# A nanobody on the helical face of an Ltp-like protein

The binder covered a surface of helices and connecting loops, where methionine, leucine and tyrosine side chains lay among serines and charged groups. That surface belonged to a Bacillaceae target, the putative host cell surface-exposed lipoprotein Ltp-like HTH region domain-containing protein.

Target sequence: MWGKTELKIGQIGKVTILSNTNLVKIASNGSLTTVRTLKKGEEYRVYSYKSNHGGLYGVGGGSFVQKNTKVKYETPSKAKLALLKAQSVPREYTAALKTAELYSDMMHMSKAGIYDQLVSEYGEKFPPAAAQYAINNLKVDWKQNALKSAQSYAELMNMSDADIYEQLTSEYGEKFTEAEAQYAIDHL

Starting nanobody (VHH, 123 residues): QVQLQESGGGLVQAGGSLRLTCALSERVPDNFFLGWFRQPPGKEREFVASLWWAIGRTHYTDSVKGRFTISRDNAENTLYLQMNSLKTEDTAVYYCAAGRGYAISPEGRVNYWGQGTQVTVSS

Backbone model:
């Protein structure tokens, strides 16, 4: 909730009518035509802004409220916008992100490797769109994951640095980037 | 170096059950999967099931889901595959494996293989 109205997807603000003013549309010649009078105390969701005519708040249906002293414009906080975005995310996308976080935090997988594990018929079987959402929203130090993976190979398998680098970068292995793998080798 | 030793294979009638055991010579790291693969006669080795040792999360190929159960015993350092409702199509050499998960090419992510145990399902 934001004031007396729910915050909706695509909303950039709200306008409160402080004294009677007009709801307008922009005619084909660029002039304003009155649709109706807006009364003191009314609130309208704002979805767009135009700088024409000293400022116009778009309230939907091609209608605008003129920016002036008869109205008060407010924007939602960053926290409220983030909450709205989180509420609109499909549950399967959120599940894919949480699963990706497990693979990063506990398995120390690469970004590309996590995508593969999420979509694979031998793994999590998420739809590609959900897996892509997960990858796009991960907050991971990929160089650190590469290092932890390399440490496992060095300790457990007694591999040379060259063999570890190959295992880290191979499309049939871990699929880390060359920069991530080089960082891992340098810090073993 | 961890070594994997399978046992429990054999000859069984269709509809029957077998339990495969994989003994691990030492603990695997928390960031490894353990699993079972199989190689049917004249075919390439294929994924059957995996278990993330640290948390018990499991995955199965569709053809065995509902019939096979992968499990572990932390105290005995042992992986199991319980195979129920066996079909002649399940005839294969079964391999225990340890690795970092699987992509389209599971061999690229398998670091240790067992010797294999033969399972033969007769009609």
């Amino acid at each position: 909730m934001w004031g007396k109205t729910e915050l909706k997807i695509g909303q950039i603000g709200k306008v409160t009518i402080l004294s009677n003013t007009n709801l307008v549309k922009i005619a084909s010649n660029g002039s304003l035509t009155t649709v109706r009078t807006l009364k003191k105390g009314e609130e309208y969701r704002v979805y767009s802004y135009k700088s024409n005519h000293g400022g116009l708040y778009g309230v939907g249906g091609g209608s605008f409220v003129q920016k002036n002293t008869k109205v008060k414009y407010e924007t939602p906080s960053k926290a409220k916008l983030a909450l709205l975005k989180a509420q609109s995310v499909p549950r399967e996308y959120t599940a894919a992100l949480k699963t990706a976080e497990l693979y990063s935090d506990m398995m120390h997988m690469s970004k590309a490797g996590i995508y593969d594990q999420l979509v694979s018929e031998y793994g999590e079987k998420f739809p590609p769109a959900a897996a892509q959402y997960a990858i796009n929203n991960l907050k991971v130090d990929w160089k650190q994951n590469a290092l932890k993976s390399a440490q496992s190979y060095a300790e457990l398998m007694n591999m040379s640095d060259a063999d570890i680098y190959e295992q880290l970068t191979s499309e049939y292995g871990e699929k880390f980037t060359e920069a991530e793998a080089q960082y891992a080798i340098d810090h073993l | 170096q961890v070594q994997l030793q399978e046992s429990g294979g054999g000859l069984v009638q269709a509809g029957g059950s077998l339990r495969l055991t994989c003994a691990l010579s030492e603990r695997v790291p928390d960031n490894f999967f353990l699993g079972w693969f199989r190689q049917p006669p004249g075919k390439e080795r294929e994924f059957v099931a995996s278990l993330w040792w640290a948390i018990g999360r499991t995955h199965y190929t569709d053809s065995v889901k509902g019939r096979f159960t992968i499990s572990r015993d932390n105290a005995e350092n042992t992986l199991y595959l319980q195979m129920n409702s066996l079909k002649t199509e399940d005839t294969a050499v079964y391999y225990c494996a340890a690795g970092r998960g699987y992509a389209i090419s599971p061999e690229g992510r398998v670091n240790y293989w067992g010797q294999g145990t033969q399972v033969t399902v007769s009609s």

Every structure and effect reported here was computed by prediction rather than measured. Each round applied substitutions to the working design, meaning the best so far, and was compared with it. Numbering runs sequentially along each chain and follows no antibody scheme.

## CDR1 and CDR3 around target Met107

In round 1, the p.Phe33Ile + p.Gly101Asp variant was predicted to bind less avidly than the starting design and was dropped. Phe33 in CDR1 had rested against target Tyr103 and Met107, while Gly101 in CDR3 had only grazed target Gln117. The variant could not be placed reliably, so the effects of the lost ring and the added charge could not be told apart.

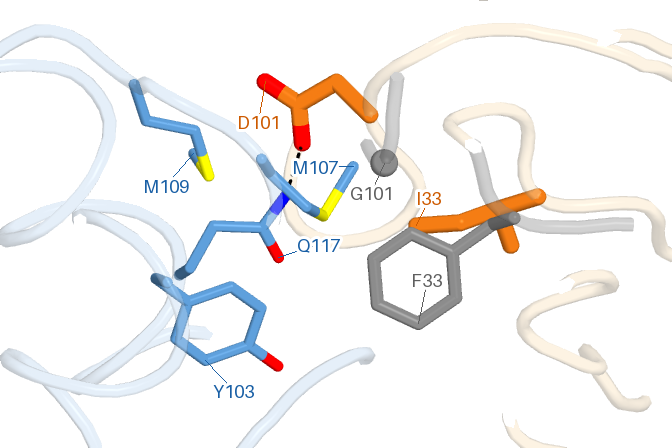
The p.Phe33Ile + p.Gly101Asp sites, with old side chains in gray, new ones in orange and target Tyr103, Met107, Met109 and Gln117 in blue. These views use one predicted model apiece and draw its polar contacts as dashes; the discussion ignores those that don't recur across predictions.

For p.Arg100Glu in round 2, the predicted binding outlook was strongly negative, and arginine stayed. Arg100 in CDR3 had hydrogen-bonded to target Ser149 and the backbone of target Met107 and His108, and formed a salt bridge with target Glu174. No dependable pose emerged, but a carboxylate here would probably repel Glu174 and could not donate hydrogen bonds.

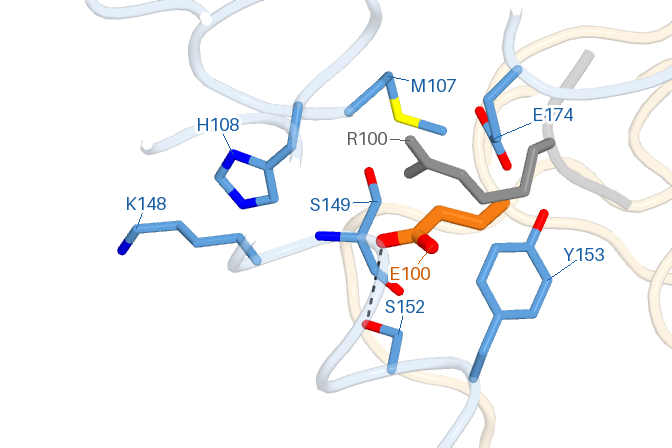
The p.Arg100Glu site with target Met107, His108, Ser149 and Glu174.

Upon p.Arg100Gln in round 3, the complex was predicted to form about as readily, and the working design stood. Glutamine lost the salt bridge but still lay against target Glu174 and hydrogen-bonded to target Tyr153. The pose shifted, with binder Pro29, Trp52 and Ile55 gaining contacts as Asn31 and Phe33 lost some. A neutral hydrogen-bond donor could apparently stand in for the positive charge.

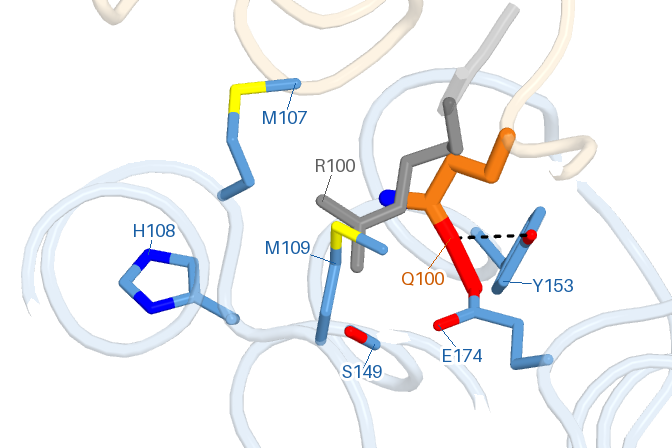
The p.Arg100Gln site with target Ser149, Tyr153 and Glu174.

In round 4, p.Phe32Leu seemed not to matter for predicted binding and was not kept. Phe32 in CDR1 had leaned on target Leu156, whereas leucine only brushed target Met107 and Met157. A smaller hydrophobic side chain appeared tolerable in this design.

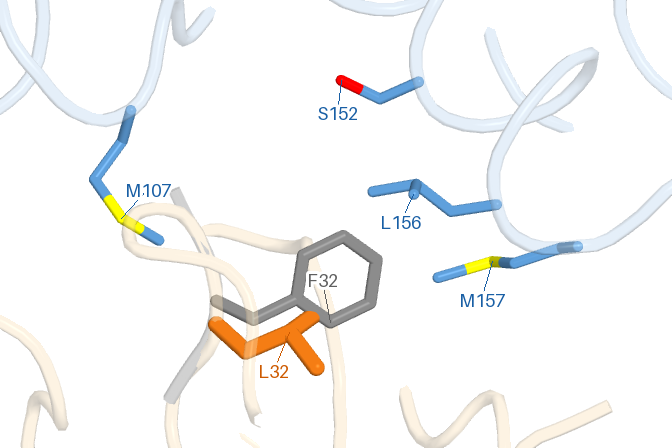
The p.Phe32Leu site beside target Met107, Leu156 and Met157.

## The three loops, from target Tyr103 to Gly173

In round 5, the p.Arg57Ile form was predicted to perform better than the working design and replaced it. Arg57 in CDR2 had made a salt bridge with target Glu124, while isoleucine lightly touched target Leu102, Tyr103 and Glu124. Elsewhere, binder Asn31, Phe32 and Trp52 reached target His108, Tyr153 and Gln117, respectively, although binder Phe33 lost its packing and Trp52 left target Leu102. Exposed salt bridges often contribute little, and this resettling may have outweighed the loss.

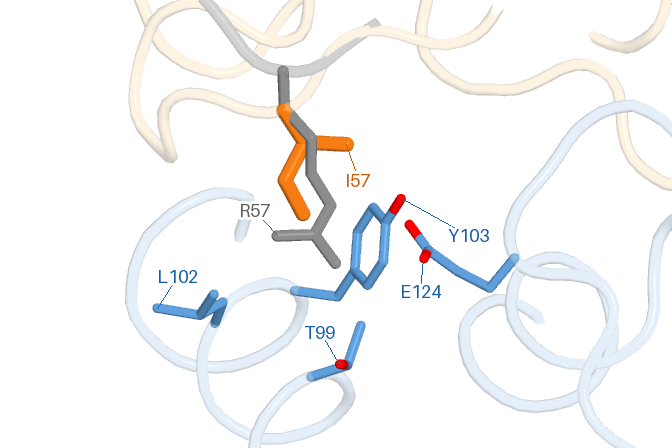
The p.Arg57Ile site among target Thr99, Leu102, Tyr103 and Glu124.

The p.Asp30Thr + p.Phe32His + p.Arg109Ser variant of round 6 was expected to bind far less avidly and was discarded. Binder Asp30 had scarcely met target Met107, but Phe32 had covered target Tyr153 and Leu156, and Arg109 in CDR3 had hydrogen-bonded to the backbone of target Gly173. A more polar ring and a much shorter side chain may have weakened both sites, though there was no trustworthy pose to check.

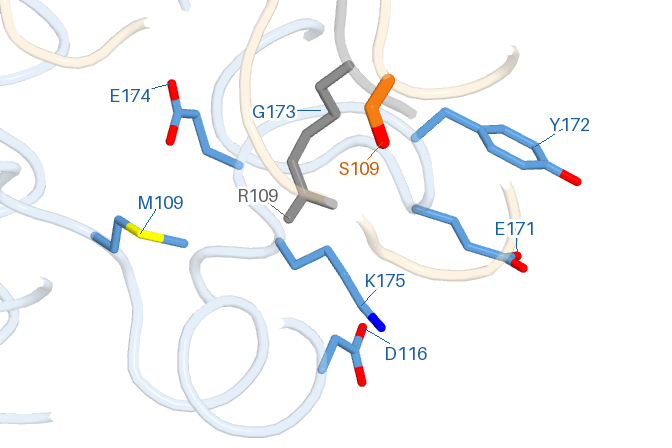
The p.Arg109Ser site near target Tyr172, Gly173 and Glu174.

The computed outlook for p.Phe32Ile + p.Arg100Thr + p.Arg109His in round 7 was strongly negative, and none was retained. The binder gave up its ring against target Tyr153 and Leu156, along with the arginines that reached target Glu174 and Gly173. The replacements may have been too short, but the variant's placement was uncertain and no single substitution could be blamed.

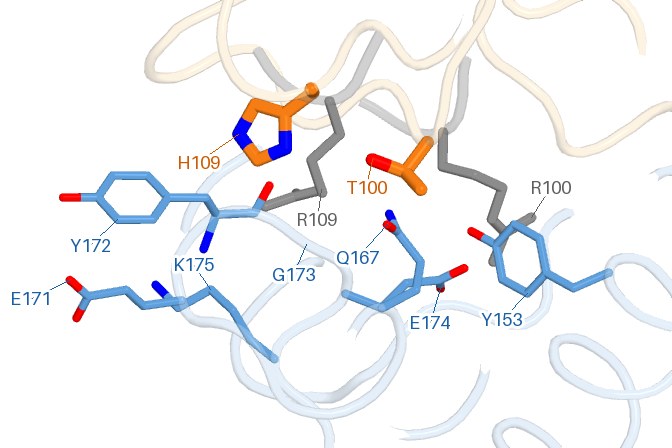
The p.Arg100Thr + p.Arg109His sites with target Tyr153, Gly173 and Glu174.

Upon p.Asn31Asp + p.Trp52Tyr + p.Tyr102Gly in round 8, the complex was predicted to form more readily, and all three were carried forward. Asp31 in CDR1 kept the hydrogen bonds to target His108 and Ser152 and added packing against that histidine. Tyr52 in CDR2 stayed against target Tyr103 and Met107 and hydrogen-bonded to target Gln117, which tryptophan had merely pressed against. Gly102 in CDR3 surrendered the tyrosine's contacts with target Tyr122 and Gly123, while binder Pro29, Phe32 and Arg100 gained packing. Less bulk may have let the loops seat closer, but the credit belonged to the set.

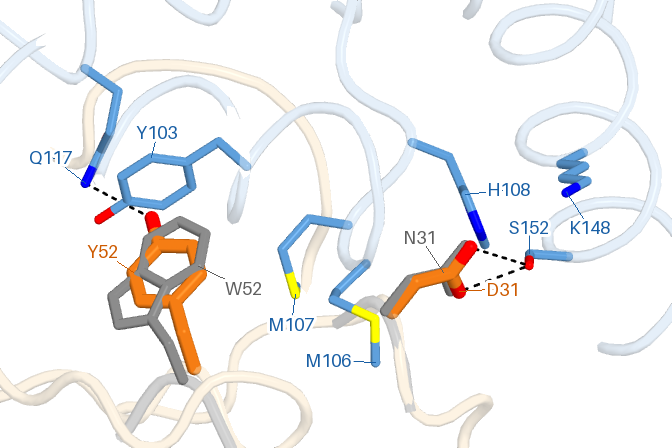
The p.Asn31Asp + p.Trp52Tyr sites with target Tyr103, Met107, His108, Gln117 and Ser152.

In round 9, p.Pro29Ser + p.Tyr52Trp + p.Gly102Tyr seemed to hurt predicted binding badly and was rejected. Pro29 in CDR1 had nestled against target Ser152, Glu155 and Leu156, a patch that serine hardly reached. Binder Trp52 lacked the hydrogen bond to target Gln117, and although binder Tyr102 regained target Tyr122 and Gly123, binder Phe32 and Tyr112 lost packing. The result suggested a looser hold on the helix carrying target Leu156.

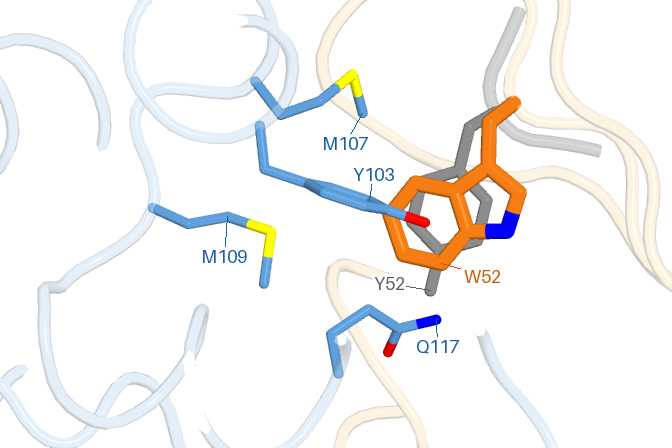
The p.Tyr52Trp site with target Tyr103, Met107, Met109 and Gln117.

The p.Phe32Gln form of round 10 was modelled as performing far worse than the working design, so phenylalanine remained. Its ring had lain across target Ser152, Tyr153 and Leu156, whereas glutamine made only glancing contacts. Since leucine had been tolerated in an earlier design, hydrophobic character probably mattered more here than aromaticity.

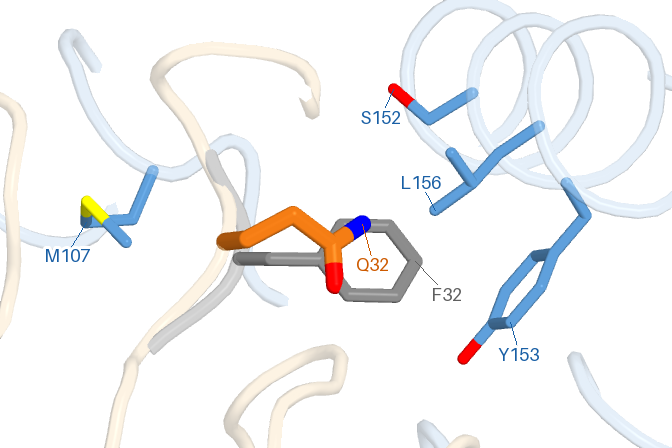
The p.Phe32Gln site facing target Ser152, Tyr153 and Leu156.

## CDR2 and CDR3 side chains

In round 11, the p.Ile55Trp + p.Arg109Phe variant was predicted to bind much less avidly and was set aside. Ile55 in CDR2 had fitted among target Leu102, Tyr103, Met106 and Met107, of which tryptophan retained Tyr103 and Met106. Binder Phe109 lay on target Tyr172 and Gly173 without arginine's hydrogen bond, and binder His59 lost its bond to the backbone of target Gly123. Either ring could have spoiled the fit.

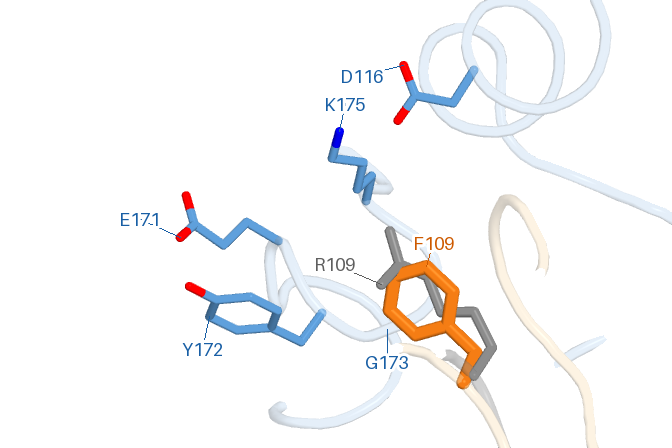
The p.Arg109Phe site beside target Tyr172, Gly173 and Lys175.

For p.Ile57Trp in round 12, the predicted outlook was negative, and isoleucine stayed. Binder Ile57 had rested on target Tyr103, and tryptophan extended that contact to target Thr99 and Leu102. Binder Ala54 gained target Met106, but Ile55 lost target Met107 and His59 lost its hydrogen bond to target Gly123. The large ring seemed to win its contacts at its neighbours' expense.

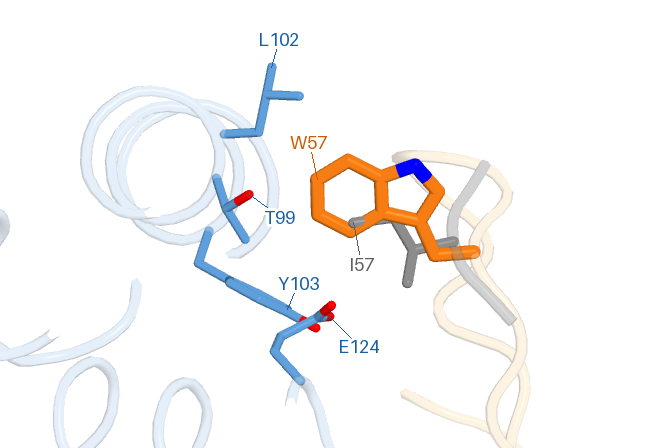
The p.Ile57Trp site with target Thr99, Leu102 and Tyr103.

Upon p.Tyr52Ile + p.Arg100Val + p.Arg109Lys in round 13, the complex was expected to form far less readily, and the set was dropped. Isoleucine could not reproduce the hydrogen bond from binder Tyr52 to target Gln117, nor valine the polar network around target Ser149 and Glu174. Those losses were plausible causes, but without a reliable pose it was also unknown whether lysine still reached target Gly173.

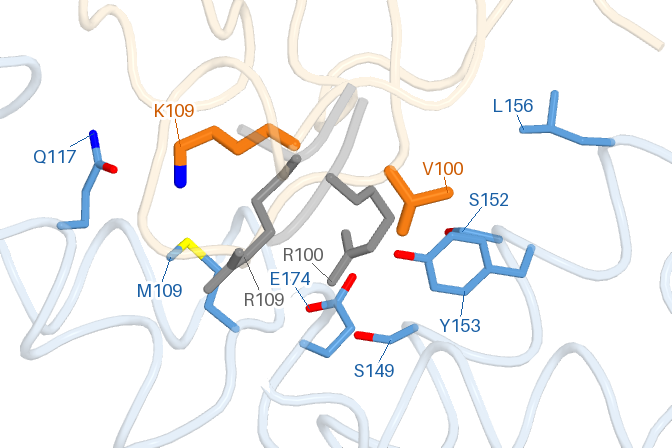
The p.Arg100Val + p.Arg109Lys sites, with the variant laid onto the earlier design's pose, near target Gln117, Ser149, Tyr153 and Glu174.

In round 14, p.Ile104Ala appeared to make little difference to predicted binding and was not adopted. Ile104 in CDR3 had skimmed target Ser120 and Tyr122, and alanine sat just as lightly by target Asp116 and Ser120. There was presumably little packing to lose.

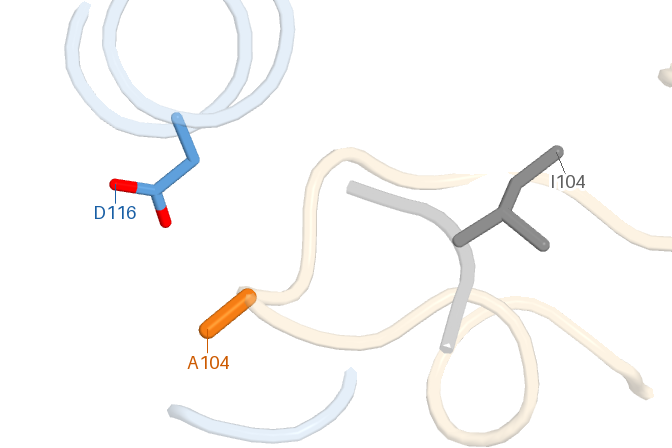
The p.Ile104Ala site near target Asp116, with the old binder laid onto the new pose.

The p.Arg100Lys + p.Tyr112Leu form of round 15 was predicted to perform better and became the working design. Binder Lys100 preserved the salt bridge to target Glu174, the packing on target Tyr153 and the hydrogen bonds to target Ser149 and the Met107 backbone, losing the one to target His108. Leu112 in CDR3 met target Leu156 as tyrosine had. These contacts did not explain the gain, and neither substitution was tried alone.

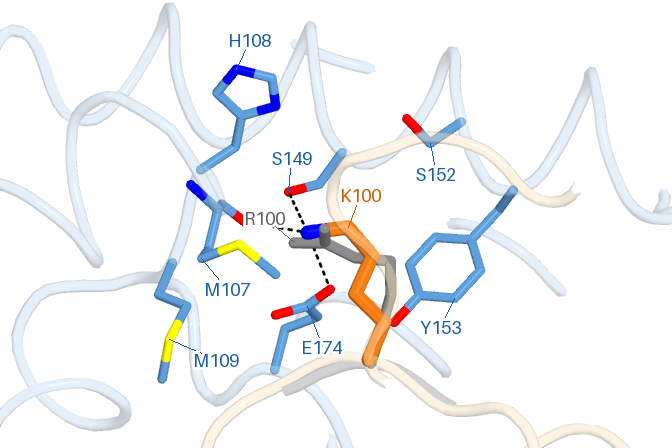
The p.Arg100Lys site among target Met107, Ser149, Tyr153 and Glu174.

## The helices bearing target Gln117 and Leu156

In round 16, the p.Gly102Ile variant was predicted to bind less avidly, and glycine was retained. Binder Gly102 had lain just within reach of target Met109, Gly113, Asp116, Gln117 and Gly173, whereas isoleucine pressed against Asp116 and Gln117. A branched hydrophobic group may have suited these polar neighbours poorly, or restricted a loop shape that glycine allowed.

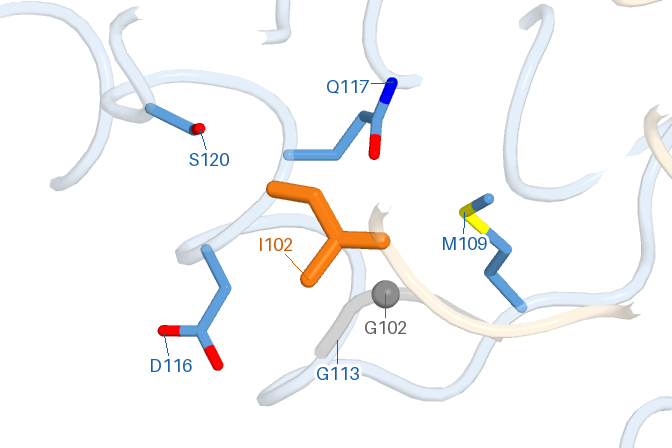
The p.Gly102Ile site with target Met109, Gly113, Asp116 and Gln117.

The computed outlook for p.Val28Ala + p.Pro29Ser in round 17 was negative, and the pair was not kept. Binder position 28 only grazed target Leu156 with either side chain, while serine loosened the proline's packing on target Ser152, Glu155 and Leu156. The binder's N-terminus and Phe32 found new contacts around target Leu156 and Met157, but binder Leu112 lost its packing. Losing proline was the likelier cause, although that change was never isolated.

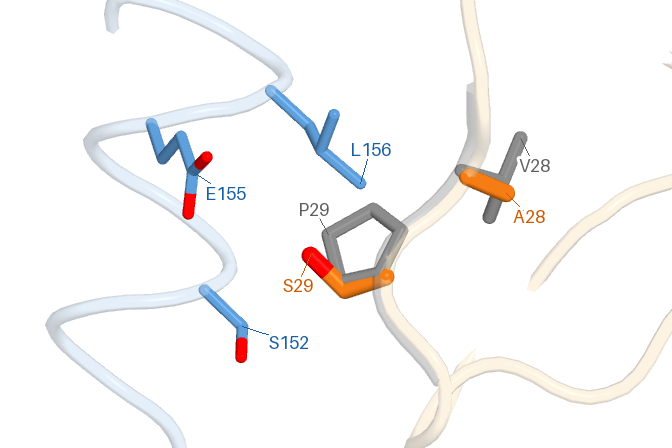
The p.Val28Ala + p.Pro29Ser sites beside target Ser152, Glu155 and Leu156.

## The whole interface

The best design came from round 15 and carried p.Asn31Asp + p.Trp52Tyr + p.Arg57Ile + p.Arg100Lys + p.Tyr102Gly + p.Tyr112Leu. It was predicted to bind far better than the start, with a confidently modelled interface.

Final sequence: QVQLQESGGGLVQAGGSLRLTCALSERVPDDFFLGWFRQPPGKEREFVASLYWAIGITHYTDSVKGRFTISRDNAENTLYLQMNSLKTEDTAVYYCAAGKGGAISPEGRVNLWGQGTQVTVSS

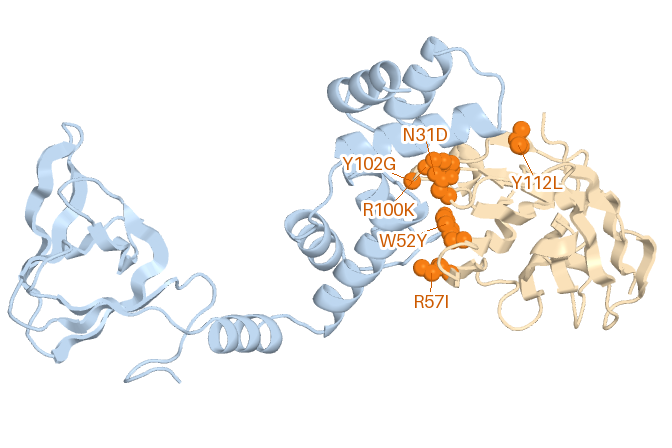
The whole final complex, with the target pale blue, the binder pale orange and the side chains that differ from the start as orange spheres.

The predictions favored a long hydrogen-bond donor at binder position 100, facing target Ser149, Tyr153 and Glu174. Arginine, glutamine and lysine all served, while glutamate fared far worse, as did combinations containing threonine or valine. They also favored hydrophobic cover for target Leu156, supplied by binder Pro29, Phe32 and Leu112, with binder Asp31 hydrogen-bonding nearby.

Around target Tyr103 and Met107, the preferred binder had compact isoleucines at 55 and 57 and a tyrosine at 52 that could both pack and hydrogen-bond. Glycine was favored at binder position 102. The changes to avoid, on these predictions, were negative charge at binder position 100, a polar side chain at 32, tryptophan at 57 and branched bulk at 102. Serine at 29 and tryptophan at 55 were also suspect, though each was tried only in combination.